# Designing a nanobody against a bacterial glutaredoxin domain-containing protein

Target sequence: MHMTGYKKIAVVTRLEIGCRISETDGLEIGMADIPIVYTLTVCPACDLLRETWRREGVDYEERRVDQSQDTLDEALDYGDSVPIILYPDGKVEIGFQGKTG

Starting nanobody: EVQLVESGGRLVRTGGSLRLSCAASGYTYSDYNDGWFRQAPGKEREVVAAISSSGSITWYADSVKGRFTISRDNAKNTVYLQMNSLKPEDTAVYYCARLLRDSGGYVLSGLSLYWGQGTQVTVSS

The site on this glutaredoxin domain-containing protein includes target loop L40–V42, a mostly helical stretch from R64 to L76, and a loop around D80. Below, target residues are always marked as such; all others belong to the nanobody. Numbering is sequential along each chain and follows no antibody scheme.

All structures and binding outcomes here are computed rather than measured. Each mutant is compared with its parent, the best design so far, and its replacements carry forward only where stated.

## CDR1 and CDR3 at the target's loops

N33 rests against target V42, L99 meets target D66, and V107 grazes target D80. What do N33Y, L99V and V107R do together?

Result: Predicted binding is greatly improved, and this mutant becomes the parent. Y33 still touches target V42 and adds hydrogen bonds to target D66 and the target T41 backbone. V99 only brushes target D66, R107 lies against target D80, and R101 bonds to the target V42 backbone. Tyrosine's reach and hydroxyl plausibly help, though no single replacement can be credited.

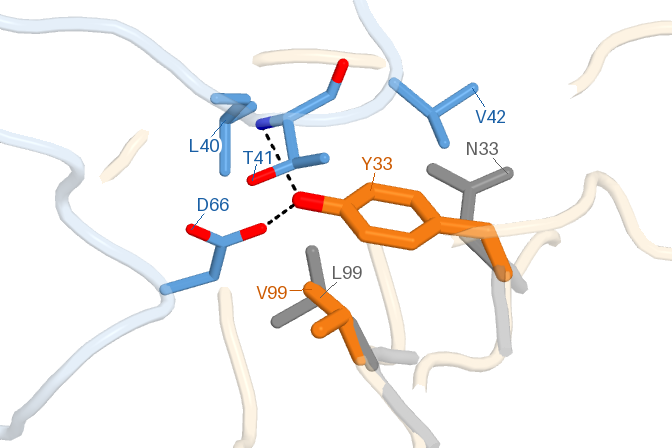
N33Y and L99V, with old side chains gray, new ones orange, and target L40, T41, V42 and D66 blue. Each close-up shows one of several predicted models, with close polar atoms joined by dashes; the text counts only contacts that most of the models share.

V99 brushes target D66, Y106 contacts target G101, and R107 meets target D80. How does a mutant with V99R, Y106S and R107H fare?

Result: It is predicted to bind much more weakly. R99 bonds to the target D66 backbone and H107 stays against target D80, but S106 makes only glancing contacts. Y33 loses its bond to target T41, perhaps disturbed by the bulky arginine.

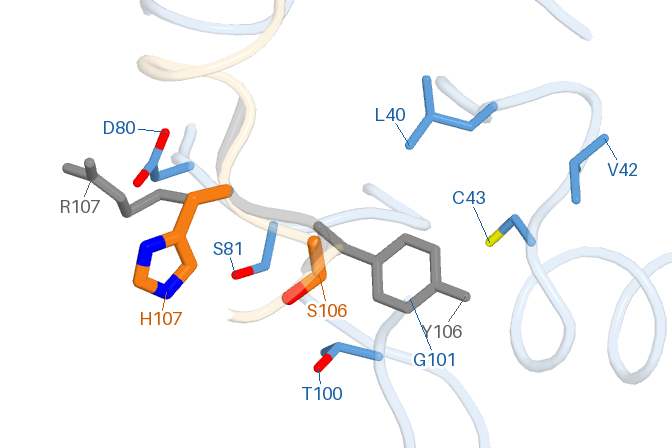
Y106S and R107H near target D80, S81 and G101.

L108 nestles among target L72, L76 and V82, its backbone bonded to target D80, while L111 touches target L72. What follows from L108H and L111I?

Result: The modelled interaction gets far weaker, with no reliable placement of the nanobody. Polar histidine probably suits this hydrophobic patch poorly, though L111I may contribute.

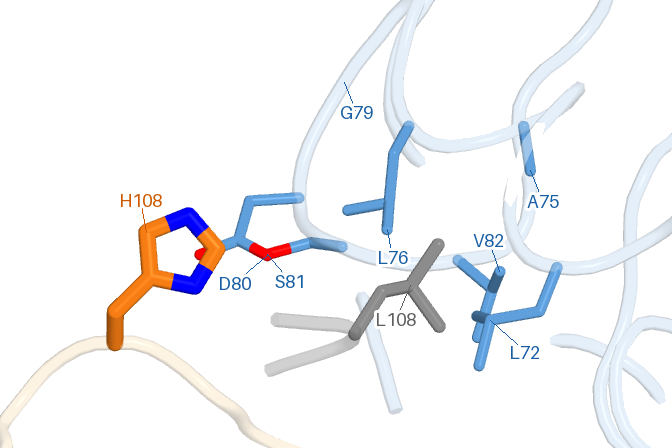
L108H, overlaid on the parent's pose, among target L72, L76, D80 and V82.

## CDR2 and the neighbouring loops

Neither Y29 nor S52 touches the target consistently. What is the effect of Y29S with S52T?

Result: The pair is expected to enhance affinity, and both carry forward. T52 grazes target V42 and L113 gains contact with target L72, while R101 loses its hydrogen bond. These small shifts do not clearly explain the gain.

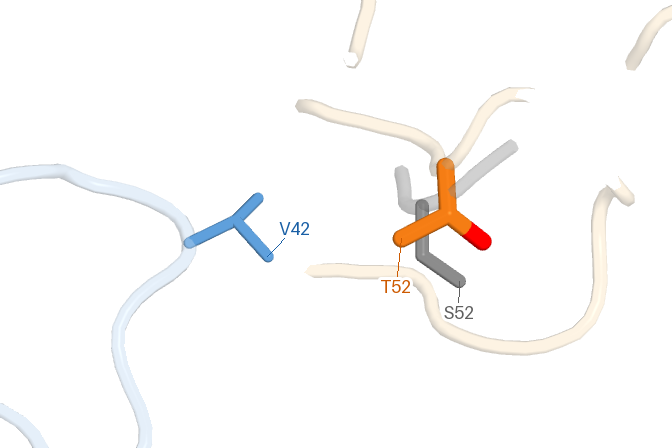
S52T beside target V42.

Y33 bonds to target T41 and D66, T52 grazes target V42, and L111 contacts target L40 and L72. What happens with Y33L, T52S and L111K?

Result: Predicted binding is sharply reduced, and no dependable pose emerges. Leucine cannot form tyrosine's hydrogen bonds, and lysine brings charge to a nonpolar surface; either could be costly.

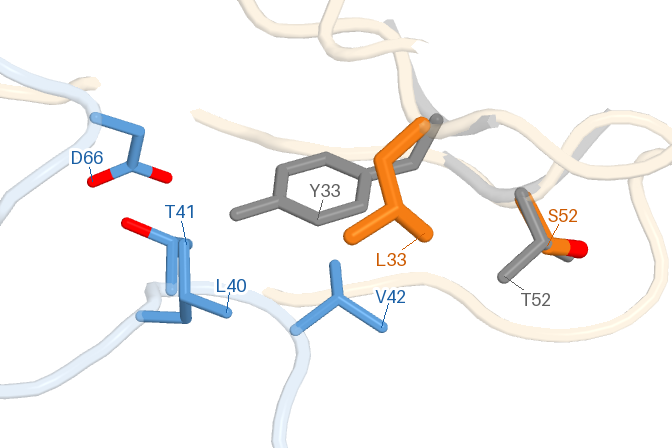
Y33L and T52S, overlaid on the parent's pose, near target T41, V42 and D66.

T52 and R107 lightly touch target V42 and D80, respectively. How do T52S and R107H compare?

Result: This mutant is expected to be a weaker binder, although H107 hydrogen-bonds to target D80. S52 has no consistent contact, suggesting that threonine's methyl group, arginine's charge, or both are useful.

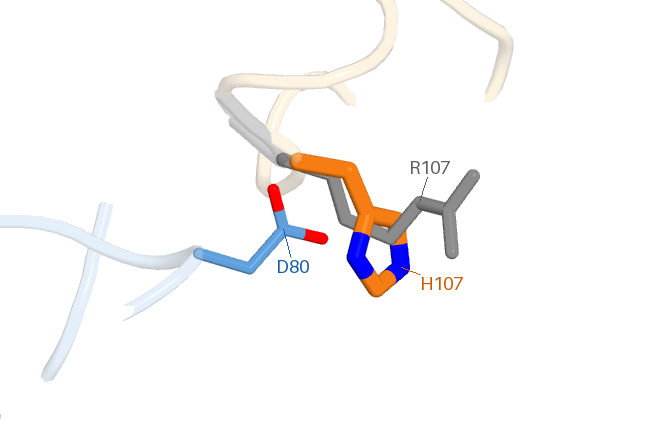
R107H beside target D80.

## CDR3 along the helical stretch

R101 skims target V42, and L108 sits among target L72, A75, L76 and V82. What do R101E and L108Y bring?

Result: The modelled interaction gets much weaker, and the pose is uncertain. Tyrosine may be too large for leucine's niche, but the charge reversal could also be responsible.

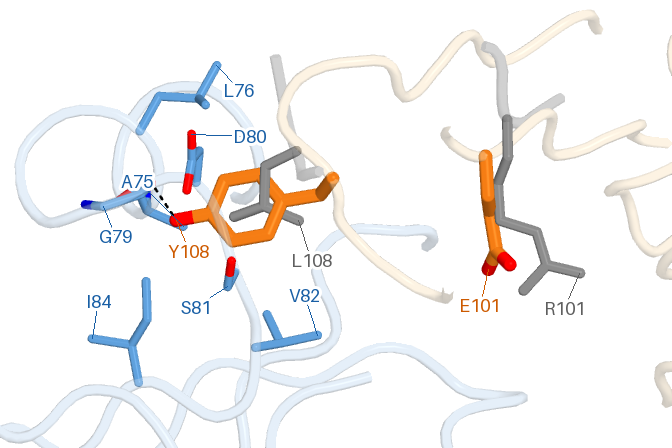
L108Y and R101E, with target A75, L76, D80 and V82.

S29 has no stable contact, while V99 brushes target L40 and D66. What comes of S29D with V99L?

Result: Predicted binding is reduced. L99 presses more fully on target D66, but L113 leaves target L72. The larger side chain may shift CDR3.

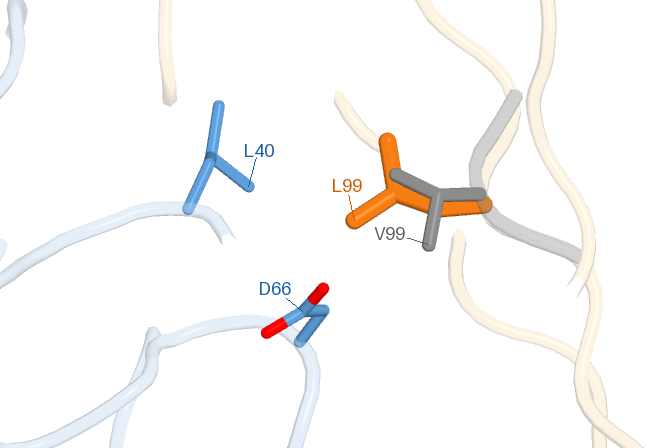
V99L beside target L40 and D66.

R107 grazes target D80, and L113 spans target D66 and L72. How does the interface respond to R107K and L113N?

Result: The replacements are expected to reduce affinity greatly. K107 forms a salt bridge with target D80, yet N113 loses steady contact and Y33 loses both hydrogen bonds. One new charge pair apparently cannot offset these losses.

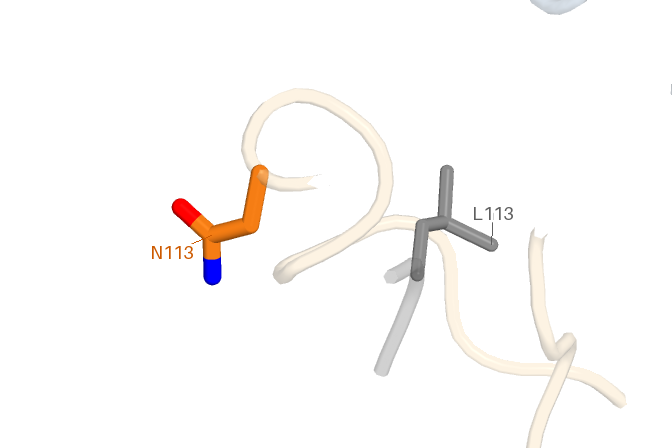
L113N, with the parent overlaid on the mutant's pose.

## Around target T41, V42 and D66

Y33 bonds to target T41 and D66, while Y106 contacts target L40, C43, P44 and G101. What about Y33M with Y106L?

Result: The mutant is predicted to bind more weakly. M33 touches target V42 and D66 without hydrogen bonds, and L106 retains only target G101. Either loss could matter.

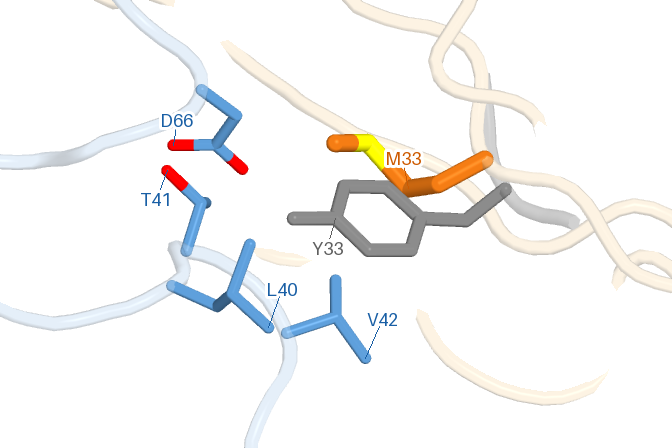
Y33M near target T41, V42 and D66.

Y33 links target T41 and D66, and S109 bonds to target D80 through both backbone and side chain. Where do Y33T and S109Y lead?

Result: Predicted binding falls steeply. T33 touches only target V42, and Y109 keeps just the backbone bond. Both still carry hydroxyls, but probably at unsuitable distances.

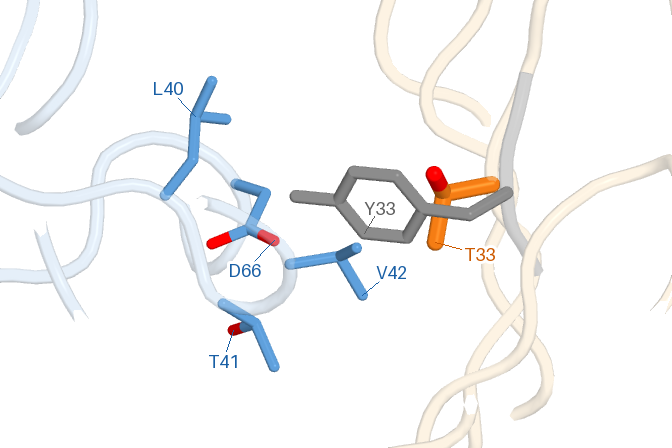
Y33T near target T41, V42 and D66.

With Y33 bonded to target T41 and D66, and L108 against target L72, L76 and V82, what do Y33R and L108I change?

Result: A much weaker binder is expected. I108 preserves leucine's contacts, whereas R33 touches only target V42 and forms no salt bridge with target D66. Y33R is therefore the likelier cause.

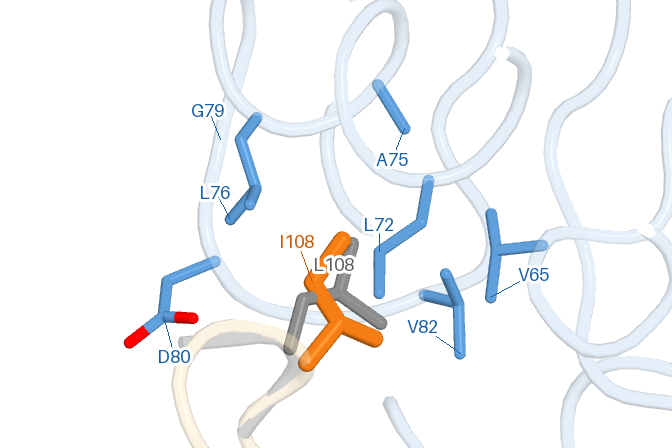
L108I among target L72, A75, L76 and V82.

Y33 bridges target T41 and D66, W59 covers target T41 and R64, and L111 meets target L40 and L72. How do Y33R, W59Q and L111I perform?

Result: The modelled interaction gets far weaker. I111 keeps both contacts and Q59 bonds to target D47, but R33 only rests on target V42. Losing tyrosine's bonds and tryptophan's broad face probably outweighs the new bond.

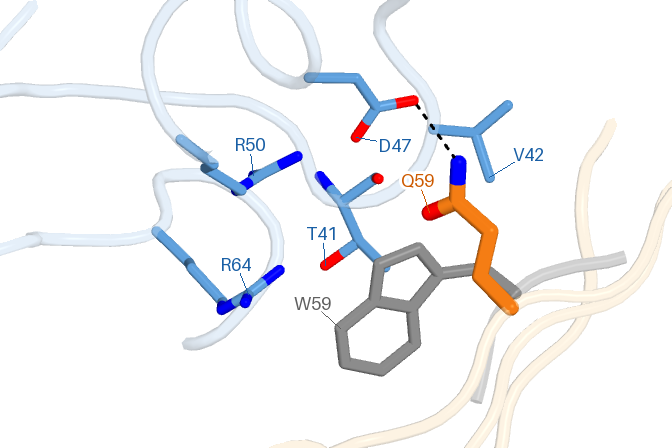
W59Q near target T41, D47 and R64.

## CDR3 and CDR1 around target L40

V99 lightly meets target L40 and D66, and D102 has no regular target partner. What follows from V99L and D102K?

Result: They are expected to reduce affinity. K102 finds no partner either, while L99 leans on target D66 and L113 again loses target L72.

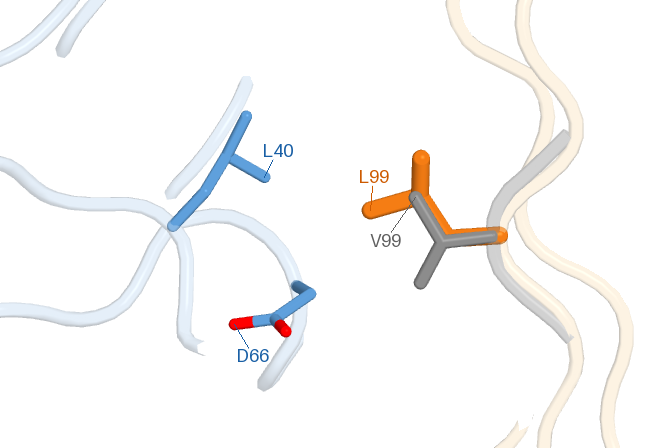
V99L with target L40 and D66.

V99 skims target L40 and D66, as R107 does target D80. What if V99L comes with R107T?

Result: Predicted binding is reduced. L99 and T107 touch target D66 and D80 more fully, but Y106 loses target G101 and L113 loses target L72. That last loss accompanies V99L each time, suggesting crowding, although the replacement is never tested alone.

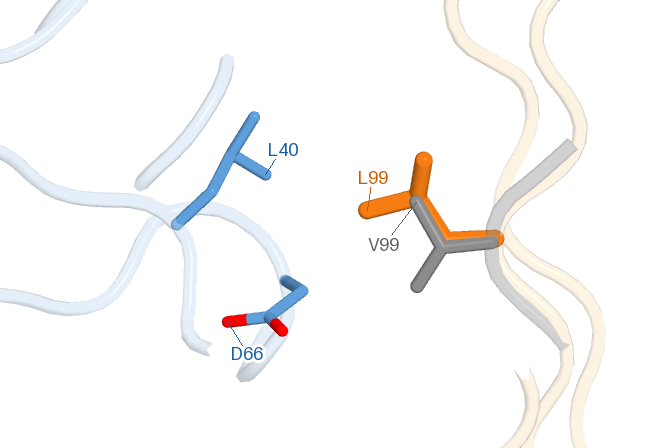
V99L next to target L40 and D66.

R101 grazes target V42, and Y106 lies against target L40, C43, P44 and G101. What is the effect of R101F with Y106H?

Result: The mutant is predicted to bind more tightly and becomes the parent. F101 settles against target L40, H106 merely brushes target D80, and L111 loses target L72. The new hydrophobic contact may more than repay these losses.

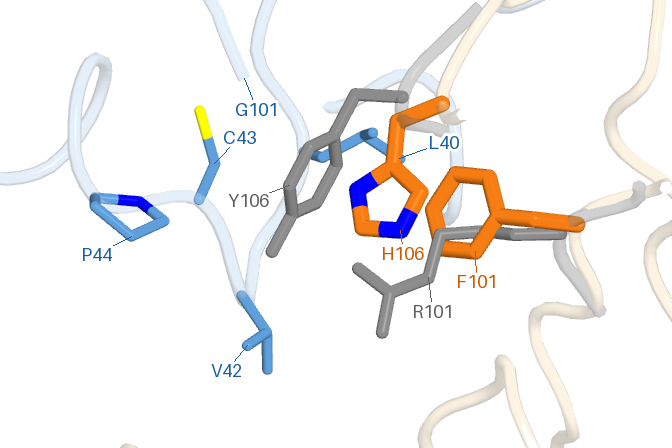
Y106H and R101F near target L40, V42, C43, P44 and G101.

Y33 bonds to target T41 and D66, and L111 touches target L40. How do Y33R and L111F fare?

Result: Predicted binding is greatly reduced, even though F111 reaches target L40, V65 and L72. R33 bonds to the target V42 backbone but lacks both of tyrosine's bonds, the likely cost in every Y33R mutant.

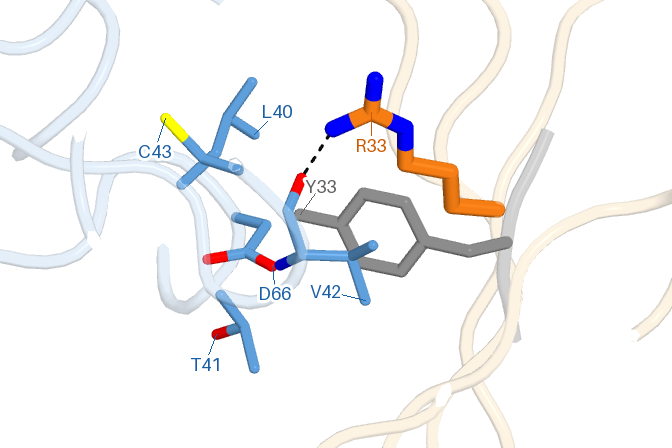
Y33R near target T41, V42 and D66.

## The whole interface

The best design overall carries Y29S, N33Y, S52T, L99V, R101F, Y106H and V107R. It is predicted to bind far more tightly than the starting nanobody, with a confidently modelled interface.

Final sequence: EVQLVESGGRLVRTGGSLRLSCAASGYTSSDYYDGWFRQAPGKEREVVAAITSSGSITWYADSVKGRFTISRDNAKNTVYLQMNSLKPEDTAVYYCARVLFDSGGHRLSGLSLYWGQGTQVTVSS

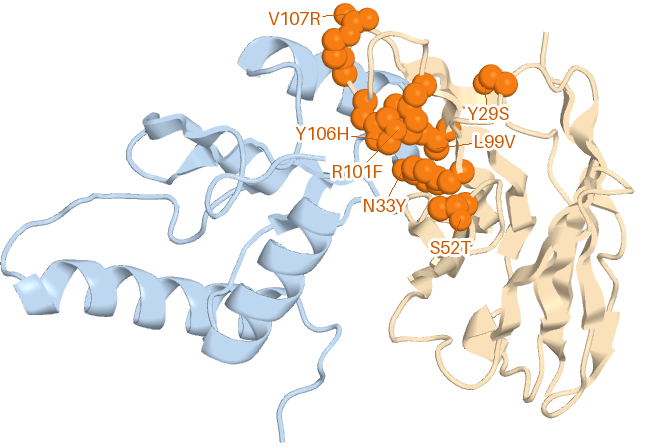
The final complex, with the target pale blue, the nanobody pale orange, and replaced side chains as orange spheres.

The predictions favor tyrosine at 33, bridging the target T41 backbone and target D66, and hydrogen bonds from S109 and the L108 backbone to target D80. They favor nonpolar side chains at 101, 108, 111 and 113 over target L40, L72, L76 and V82, with compact valine at 99. F37, R45, V47, W59 and W115 complete the interface around target T41, R64, D66 and Q67.

Because replacements always come in groups, advice on single positions is inferred. The models argue against replacing Y33, enlarging V99, or putting polar side chains at 108, 111 or 113. An added hydrogen bond or salt bridge from position 107 to target D80 does not ensure stronger predicted binding.